The surface this nanobody covers on its target, a DUF2513 domain-containing protein from Hyphomicrobiales, centres on an exposed strand edge, with isoleucines flanked by charged residues and a helix alongside.

Target: MDMKLELDLLRELLLYVEEKADRPVSALEDITIEGWTREQIAYHVIIAAEDGLIKAIIDDVPDTEDPDIVNVAYIVNRLTGRGHEMLGVIRAPKHWRWIKAQSSKVGVATVGALFKLGQDYVKMELGLG

Starting binder: DVQLVESGGGLVQPGGSLRLSCAASGFTFSDYNMGWFRQAPGKEREFIGAINWDGSTTFYAVSVKGRFTISRDNSKNTLYLQMNSLRPEDTAVYYCAALDNGRVRDGKYYNYWGQGTLVTVSS

All structures and binding effects here are computed and would need experiments to confirm them. Numbering runs sequentially along each chain, and residues belong to the binder unless marked as the target's. CDR1, CDR2 and CDR3 are the binding loops.

Problem: A mutant combines p.Asn52Lys, p.Thr57Tyr, p.Leu99Glu and p.Arg103Ile. Asn52 and Leu99 graze target Ile57, Thr57 rests on target Ile75, and Arg103 forms salt bridges with target Glu50 and Asp60. Is it predicted to bind less well than the starting design?

Solution: Yes, far less well, with no reliable pose. New charges beside a hydrophobic patch may contribute.

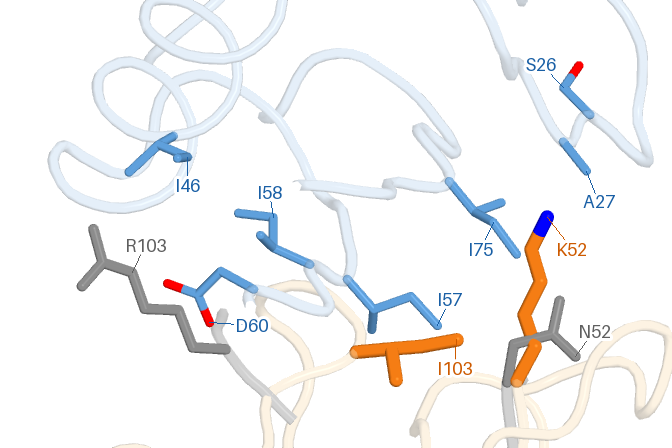
Substitutions p.Arg103Ile and p.Asn52Lys, overlaid on the earlier pose, with old side chains gray, new ones orange and target residues, including Ile57 and Asp60, blue. Here and below, any dashes link polar atoms that lie close in one sampled model; the description keeps to bonds found in a majority of the models.

Problem: Phe59 in CDR2 lies against target Ile57 and Asp59, while Gly102 in CDR3 pairs its backbone with target Ala56 and Ile58. Is p.Phe59Pro with p.Gly102Asn likely to harm binding?

Solution: Yes, likely very harmful, and the binder's placement becomes uncertain. Proline may distort CDR2, and asparagine may crowd the paired backbones.

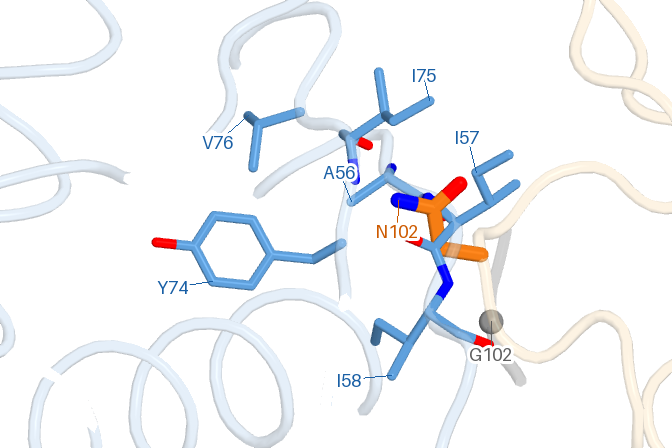
Substitution p.Gly102Asn, overlaid on the earlier pose near target Ala56 and Ile58.

Problem: Thr57 touches target Ile75, and Arg103 crosses target Ile58 while bridging to target Glu50 and Asp60. How does p.Thr57Ile with p.Arg103Asn stack up against the best design so far?

Solution: Far behind on predicted binding, without a dependable pose. Short, polar asparagine probably cannot replace arginine's reach across target Ile58.

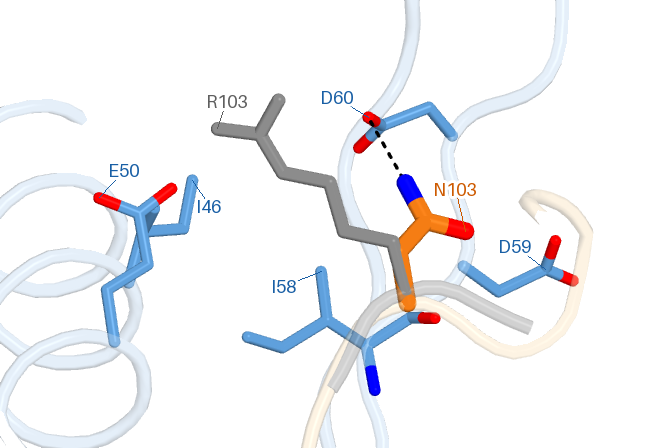
Substitution p.Arg103Asn near target Glu50, Ile58 and Asp60.

Problem: Asp31 in CDR1 hydrogen-bonds through its backbone to target Lys55, Gly102 pairs with the target strand, Arg105 bridges to target Asp59, and Tyr110 makes no lasting contact. How would you describe the joint impact of p.Asp31Thr, p.Gly102Pro, p.Arg105Met and p.Tyr110Phe on binding?

Solution: Strongly negative, most likely, as no convincing complex emerges. One plausible cause is that proline lacks the amide hydrogen used in strand pairing.

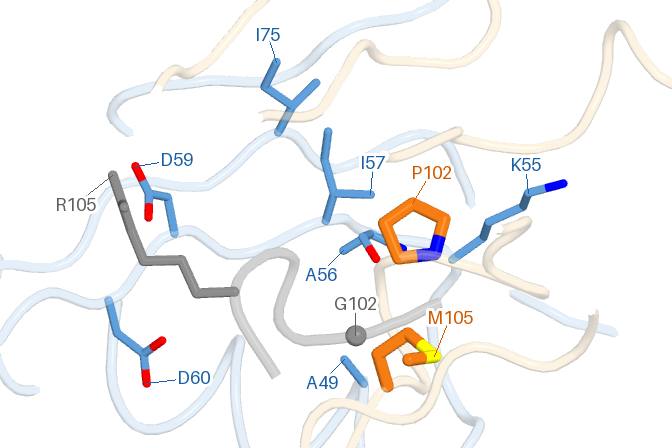
Substitutions p.Arg105Met and p.Gly102Pro, overlaid on the earlier pose near target Ala56 and Asp59.

Problem: A mutant carries p.Asp31Tyr, p.Asp100Ile, p.Arg105Gln and p.Tyr109Ala. Both aspartates engage target Lys55, Arg105 pairs with target Asp59, and Tyr109 brushes target Glu50. Is it expected to bind less well than the best design so far?

Solution: Yes, far less well. Its contacts are unresolved, but removing salt bridges at both ends of the target strand could explain this.

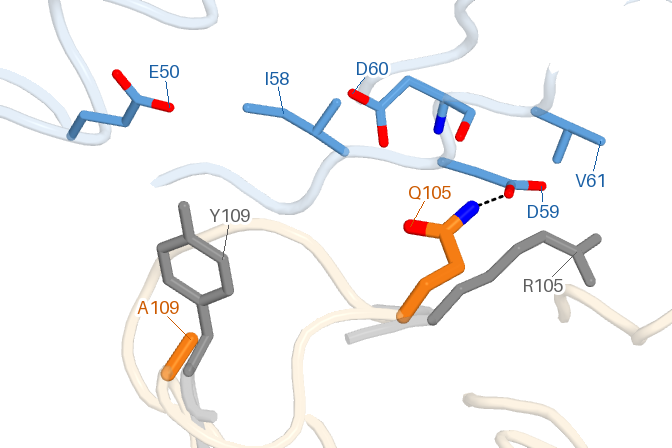
Substitutions p.Arg105Gln and p.Tyr109Ala near target Glu50 and Asp59.

Problem: Trp53 in CDR2 covers target Ile75 and Asn77, and Val104 in CDR3 sits against target Ile57 and Asp59. Is p.Trp53Thr with p.Val104Asn likely to harm binding?

Solution: Yes, likely severely, leaving no trustworthy pose. These polar replacements presumably cover the target's isoleucines poorly.

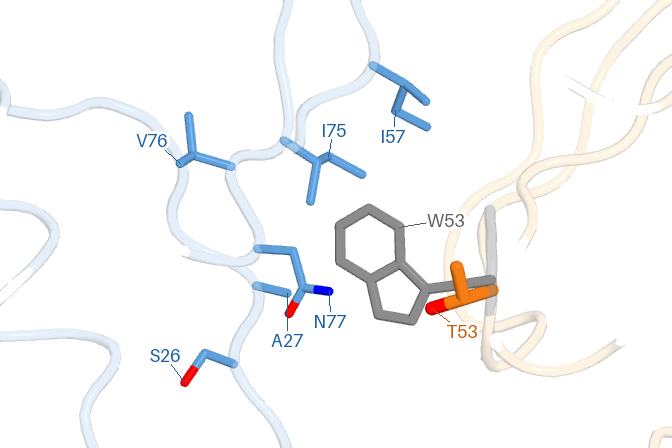
Substitution p.Trp53Thr, overlaid on the earlier pose near target Ile75 and Asn77.

Problem: Asn33 in CDR1 leans on target Ile57, and Gly102 hydrogen-bonds to the backbone of target Ala56 and Ile58. How does p.Asn33Asp with p.Gly102Asn compare with the best design so far?

Solution: It falls far behind in the prediction and cannot be placed reliably. Aspartate may be costly to bury against isoleucine, and position 102 may lack room for a side chain.

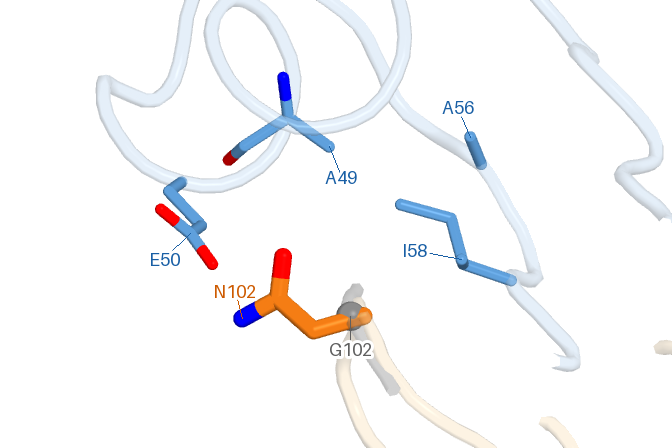
Substitution p.Gly102Asn near target Ala56 and Ile58.

Problem: Phe59 touches target Ile57 and Asp59, while Arg103 reaches target Glu50, Ile58 and Asp60. What is the impact of p.Phe59Lys with p.Arg103Lys on binding?

Solution: Very negative, most likely, with the pose in doubt. Position 103 stays positive, so the lost ring at 59 or the loss of arginine's flat tip may be responsible.

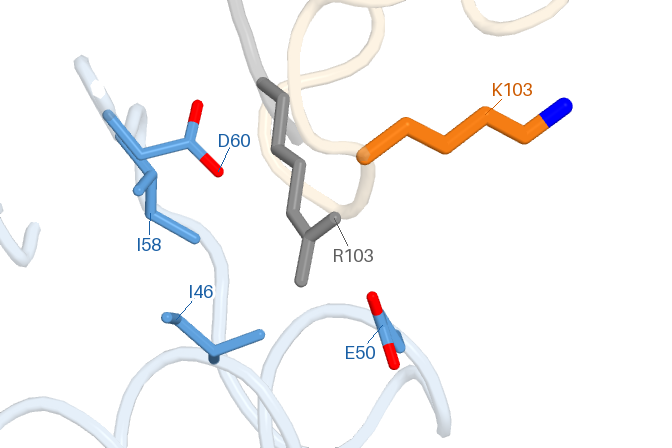
Substitution p.Arg103Lys, overlaid on the earlier pose near target Glu50, Ile58 and Asp60.

Problem: Val104 contacts target Ile57 and Asp59 and pairs its backbone with target Ile58. Is the p.Val104Thr mutant predicted to bind less well than the best design so far?

Solution: Yes, less well, and its contacts are uncertain. Threonine has nearly valine's shape but swaps a methyl for a hydroxyl, which suggests that this site prefers a nonpolar side chain.

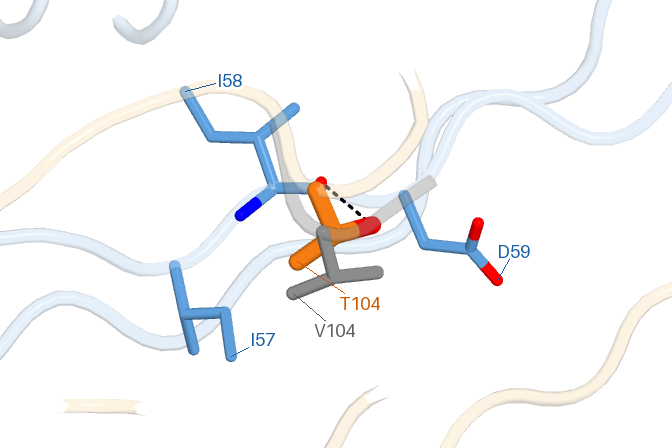
Substitution p.Val104Thr near target Ile57, Ile58 and Asp59.

Problem: Arg105 in CDR3 lies along target Asp59 and Val61, forming a salt bridge with the aspartate. Is p.Arg105Lys likely to harm binding?

Solution: Yes, likely a great deal, and no clear pose remains. Charge alone seems insufficient, perhaps because lysine cannot match the hydrogen bonding and broad surface of arginine's guanidinium group.

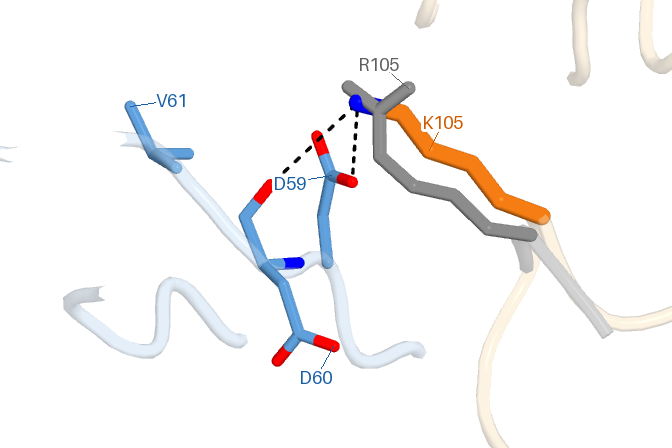
Substitution p.Arg105Lys near target Asp59 and Val61.

Problem: Asn33 touches target Ile57, Asp100 bridges to target Lys55, and Arg105 to target Asp59. Asn101 hydrogen-bonds to the backbone of target Ala49, Ile54 and Ala56. How does a mutant with p.Asn33Arg, p.Asp100Arg, p.Asn101Asp and p.Arg105Trp stack up against the best design so far?

Solution: Far behind on computed binding, with no credible complex. Arg100 may repel target Lys55, and Asp101 lacks asparagine's side-chain hydrogen-bond donor, though no single cause is isolated.

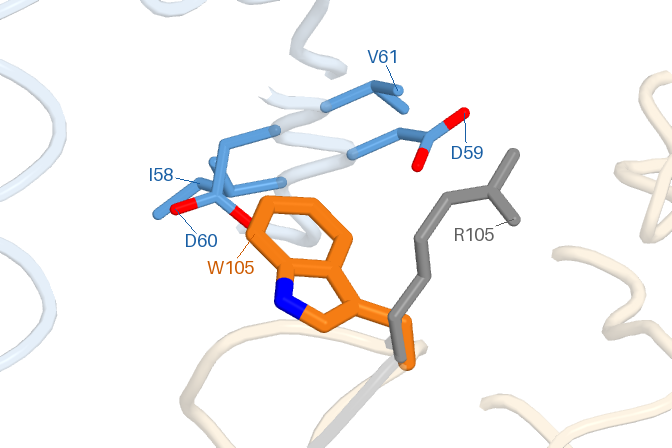
Substitution p.Arg105Trp, overlaid on the earlier pose near target Asp59 and Val61.

Problem: Asn101 and Gly102 bond to the target's backbone, while Arg103 and Arg105 engage its acidic side chains. How would you describe the combined impact of p.Asn101His, p.Gly102Pro, p.Arg103Asn and p.Arg105Met on binding?

Solution: Sharply negative, most likely, and the binder finds no settled position. These changes probably disrupt the pairing of CDR3 with the strand edge.

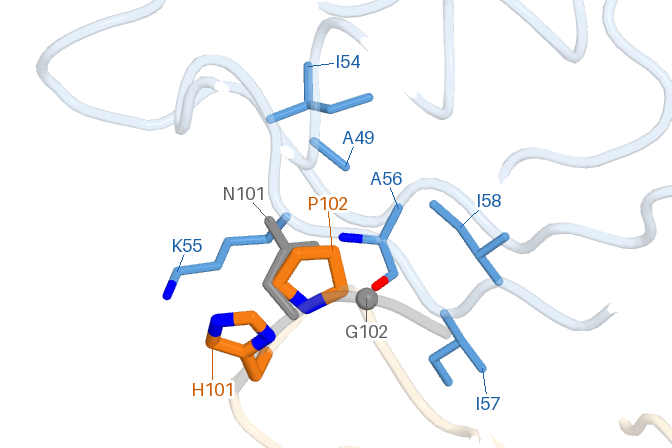
Substitutions p.Gly102Pro and p.Asn101His near target Ala49, Ile54, Ala56 and Ile58.

Problem: In CDR3, Leu99 only grazes target Ile57, and Tyr109 only grazes target Glu50. Is a mutant with p.Leu99Phe and p.Tyr109Asn expected to bind less well than the best design so far?

Solution: No, it is expected to bind better, and both substitutions are carried forward. Phe99 now rests on target Ile57, while Asn109 makes no lasting contact. Elsewhere, Asp31 loses its bond to target Lys55 and Trp53 its contact with target Ile75. The larger ring plausibly fills a gap, but the two substitutions are not tested separately.

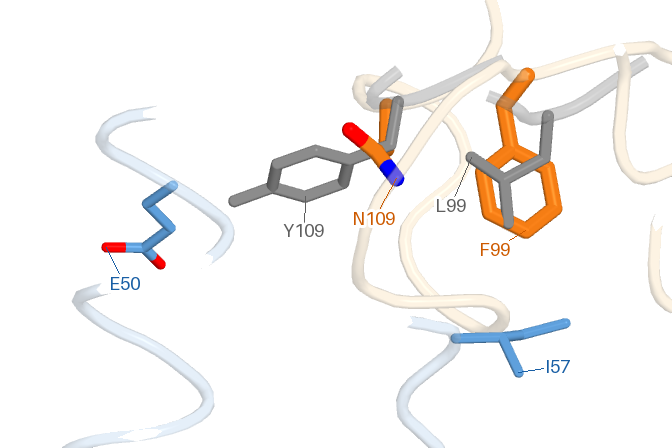
Substitutions p.Leu99Phe and p.Tyr109Asn near target Ile57 and Glu50.

Problem: In the best design so far, Arg103 lies across target Ile58 and bridges to target Asp60. Is p.Arg103Phe likely to harm binding?

Solution: No, it is likely beneficial, and it is kept. Phe103 contacts target Ile58 and Asp60 as well as Ile46 on the target's helix. Asp31 regains its bond to target Lys55, and Trp53 meets target Ile57. Covering this patch with a large, flat group seems to matter more than the salt bridge, which also fits the poor predictions for mutants with isoleucine, asparagine or lysine here.

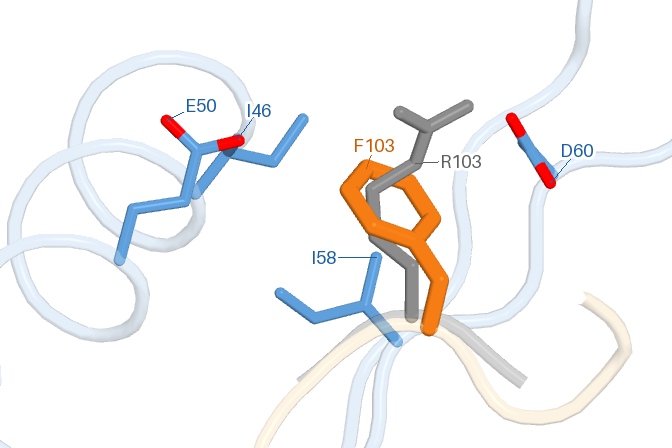
Substitution p.Arg103Phe near target Ile46, Ile58 and Asp60.

Problem: Asn33 sits against target Ile57, and Thr57 against target Ile75. How does p.Asn33Ala with p.Thr57Ile stack up against the best design so far?

Solution: Behind it on predicted binding, so this mutant is set aside. Both positions keep their partners. Trp53 gains a hydrogen bond to the backbone of target Ser26, and Trp53 and Phe59 reach target Ile75, while Asn101 loses its packing against target Ala49. These contacts do not clearly explain the decline.

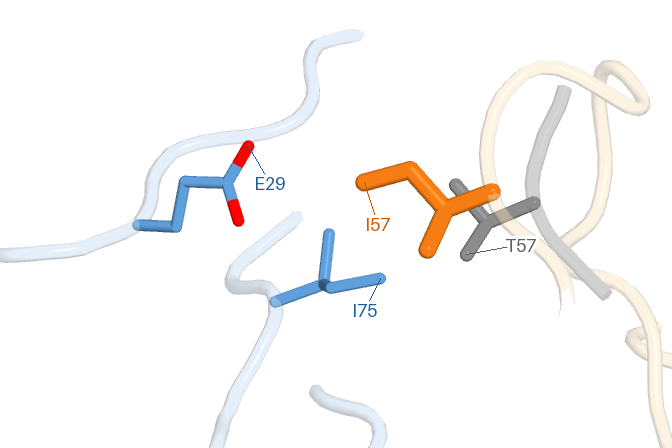
Substitution p.Thr57Ile near target Glu29 and Ile75.

Problem: Phe59 covers target Ile57 and Asp59, and Asn101 bonds to the backbone of target Ala49, Ile54 and Ala56. What is the impact of p.Phe59Met with p.Asn101Glu on binding?

Solution: Heavily negative, most likely, with no dependable pose. Glutamate is longer than asparagine and cannot donate the same hydrogen bonds, and flexible methionine may replace the ring poorly.

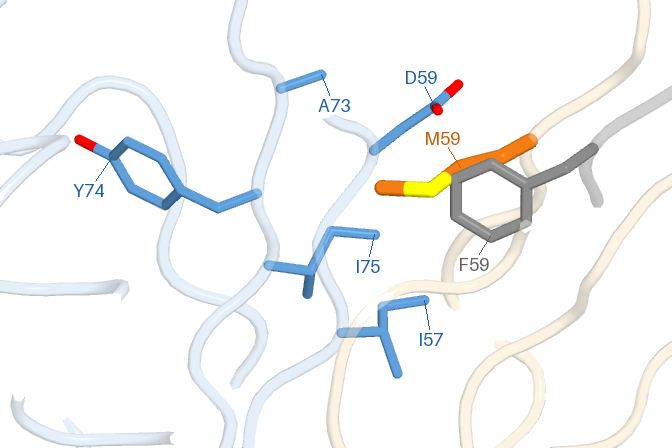
Substitution p.Phe59Met near target Ile57, Asp59 and Ile75.

Problem: A mutant combines p.Asn33Ala, p.Thr57Ile, p.Val104Ile and p.Asn111Gln. Asn33 and Val104 touch target Ile57, Thr57 touches target Ile75, and Asn111 in CDR3 has no stable partner on the target. Is it predicted to bind less well than the best design so far?

Solution: No, it is predicted to bind better, and all four substitutions are kept. Each position retains its previous contacts, with Gln111 still making none. Trp53 recovers target Ile75 and Asp100 its salt bridge to target Lys55, while Asp31 loses its bond to that lysine. Since the first two substitutions fare worse by themselves, p.Val104Ile, p.Asn111Gln or both make the difference. Extra nonpolar bulk at 104 is a plausible reason.

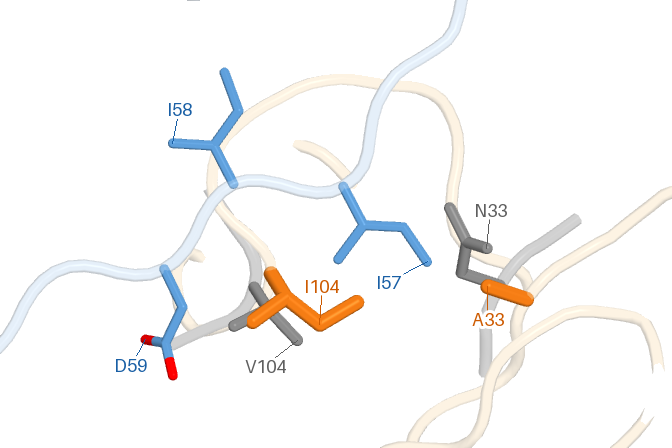
Substitutions p.Val104Ile and p.Asn33Ala near target Ile57, Ile58 and Asp59.

This mutant is the best design overall, carrying p.Asn33Ala, p.Thr57Ile, p.Leu99Phe, p.Arg103Phe, p.Val104Ile, p.Tyr109Asn and p.Asn111Gln. Its interface is modelled with confidence, and its predicted binding is far better than that of the starting design.

Final binder: DVQLVESGGGLVQPGGSLRLSCAASGFTFSDYAMGWFRQAPGKEREFIGAINWDGSITFYAVSVKGRFTISRDNSKNTLYLQMNSLRPEDTAVYYCAAFDNGFIRDGKNYQYWGQGTLVTVSS

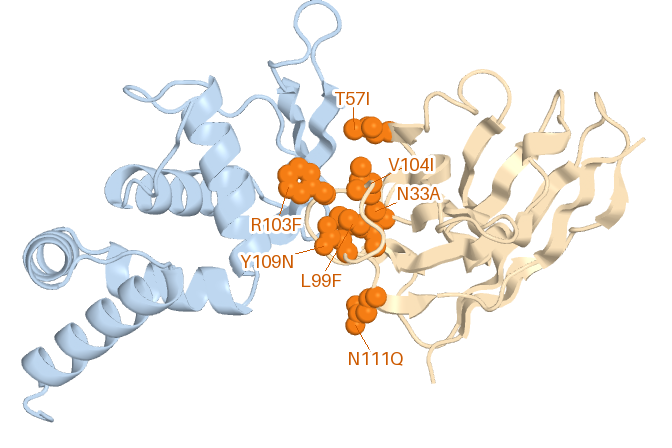
The final complex, with the target pale blue, the binder pale orange and the substituted side chains as orange spheres.

The predictions favor a binder whose CDR3 pairs with the target's strand edge. Asn101 bonds to the backbone of target Ala49, Ile54 and Ala56, Gly102 pairs with target Ala56 and Ile58, and the backbone at 104 extends that pairing. On either side, Asp100 meets target Lys55 and Arg105 meets target Asp59.

Around this core they favor nonpolar cover. Phe103 lies over target Ile46 and Ile58. Ala33, Trp53, Phe59, Phe99 and Ile104 surround target Ile57, while Trp53 and the binder's own Ile57 cover target Ile75.

The clearest things to avoid are a polar side chain at 104 and lysine in place of Arg105. Combined mutants also argue, less directly, against replacing Asn101 or Gly102, removing the rings at 53 and 59, or adding charges beside target Ile57.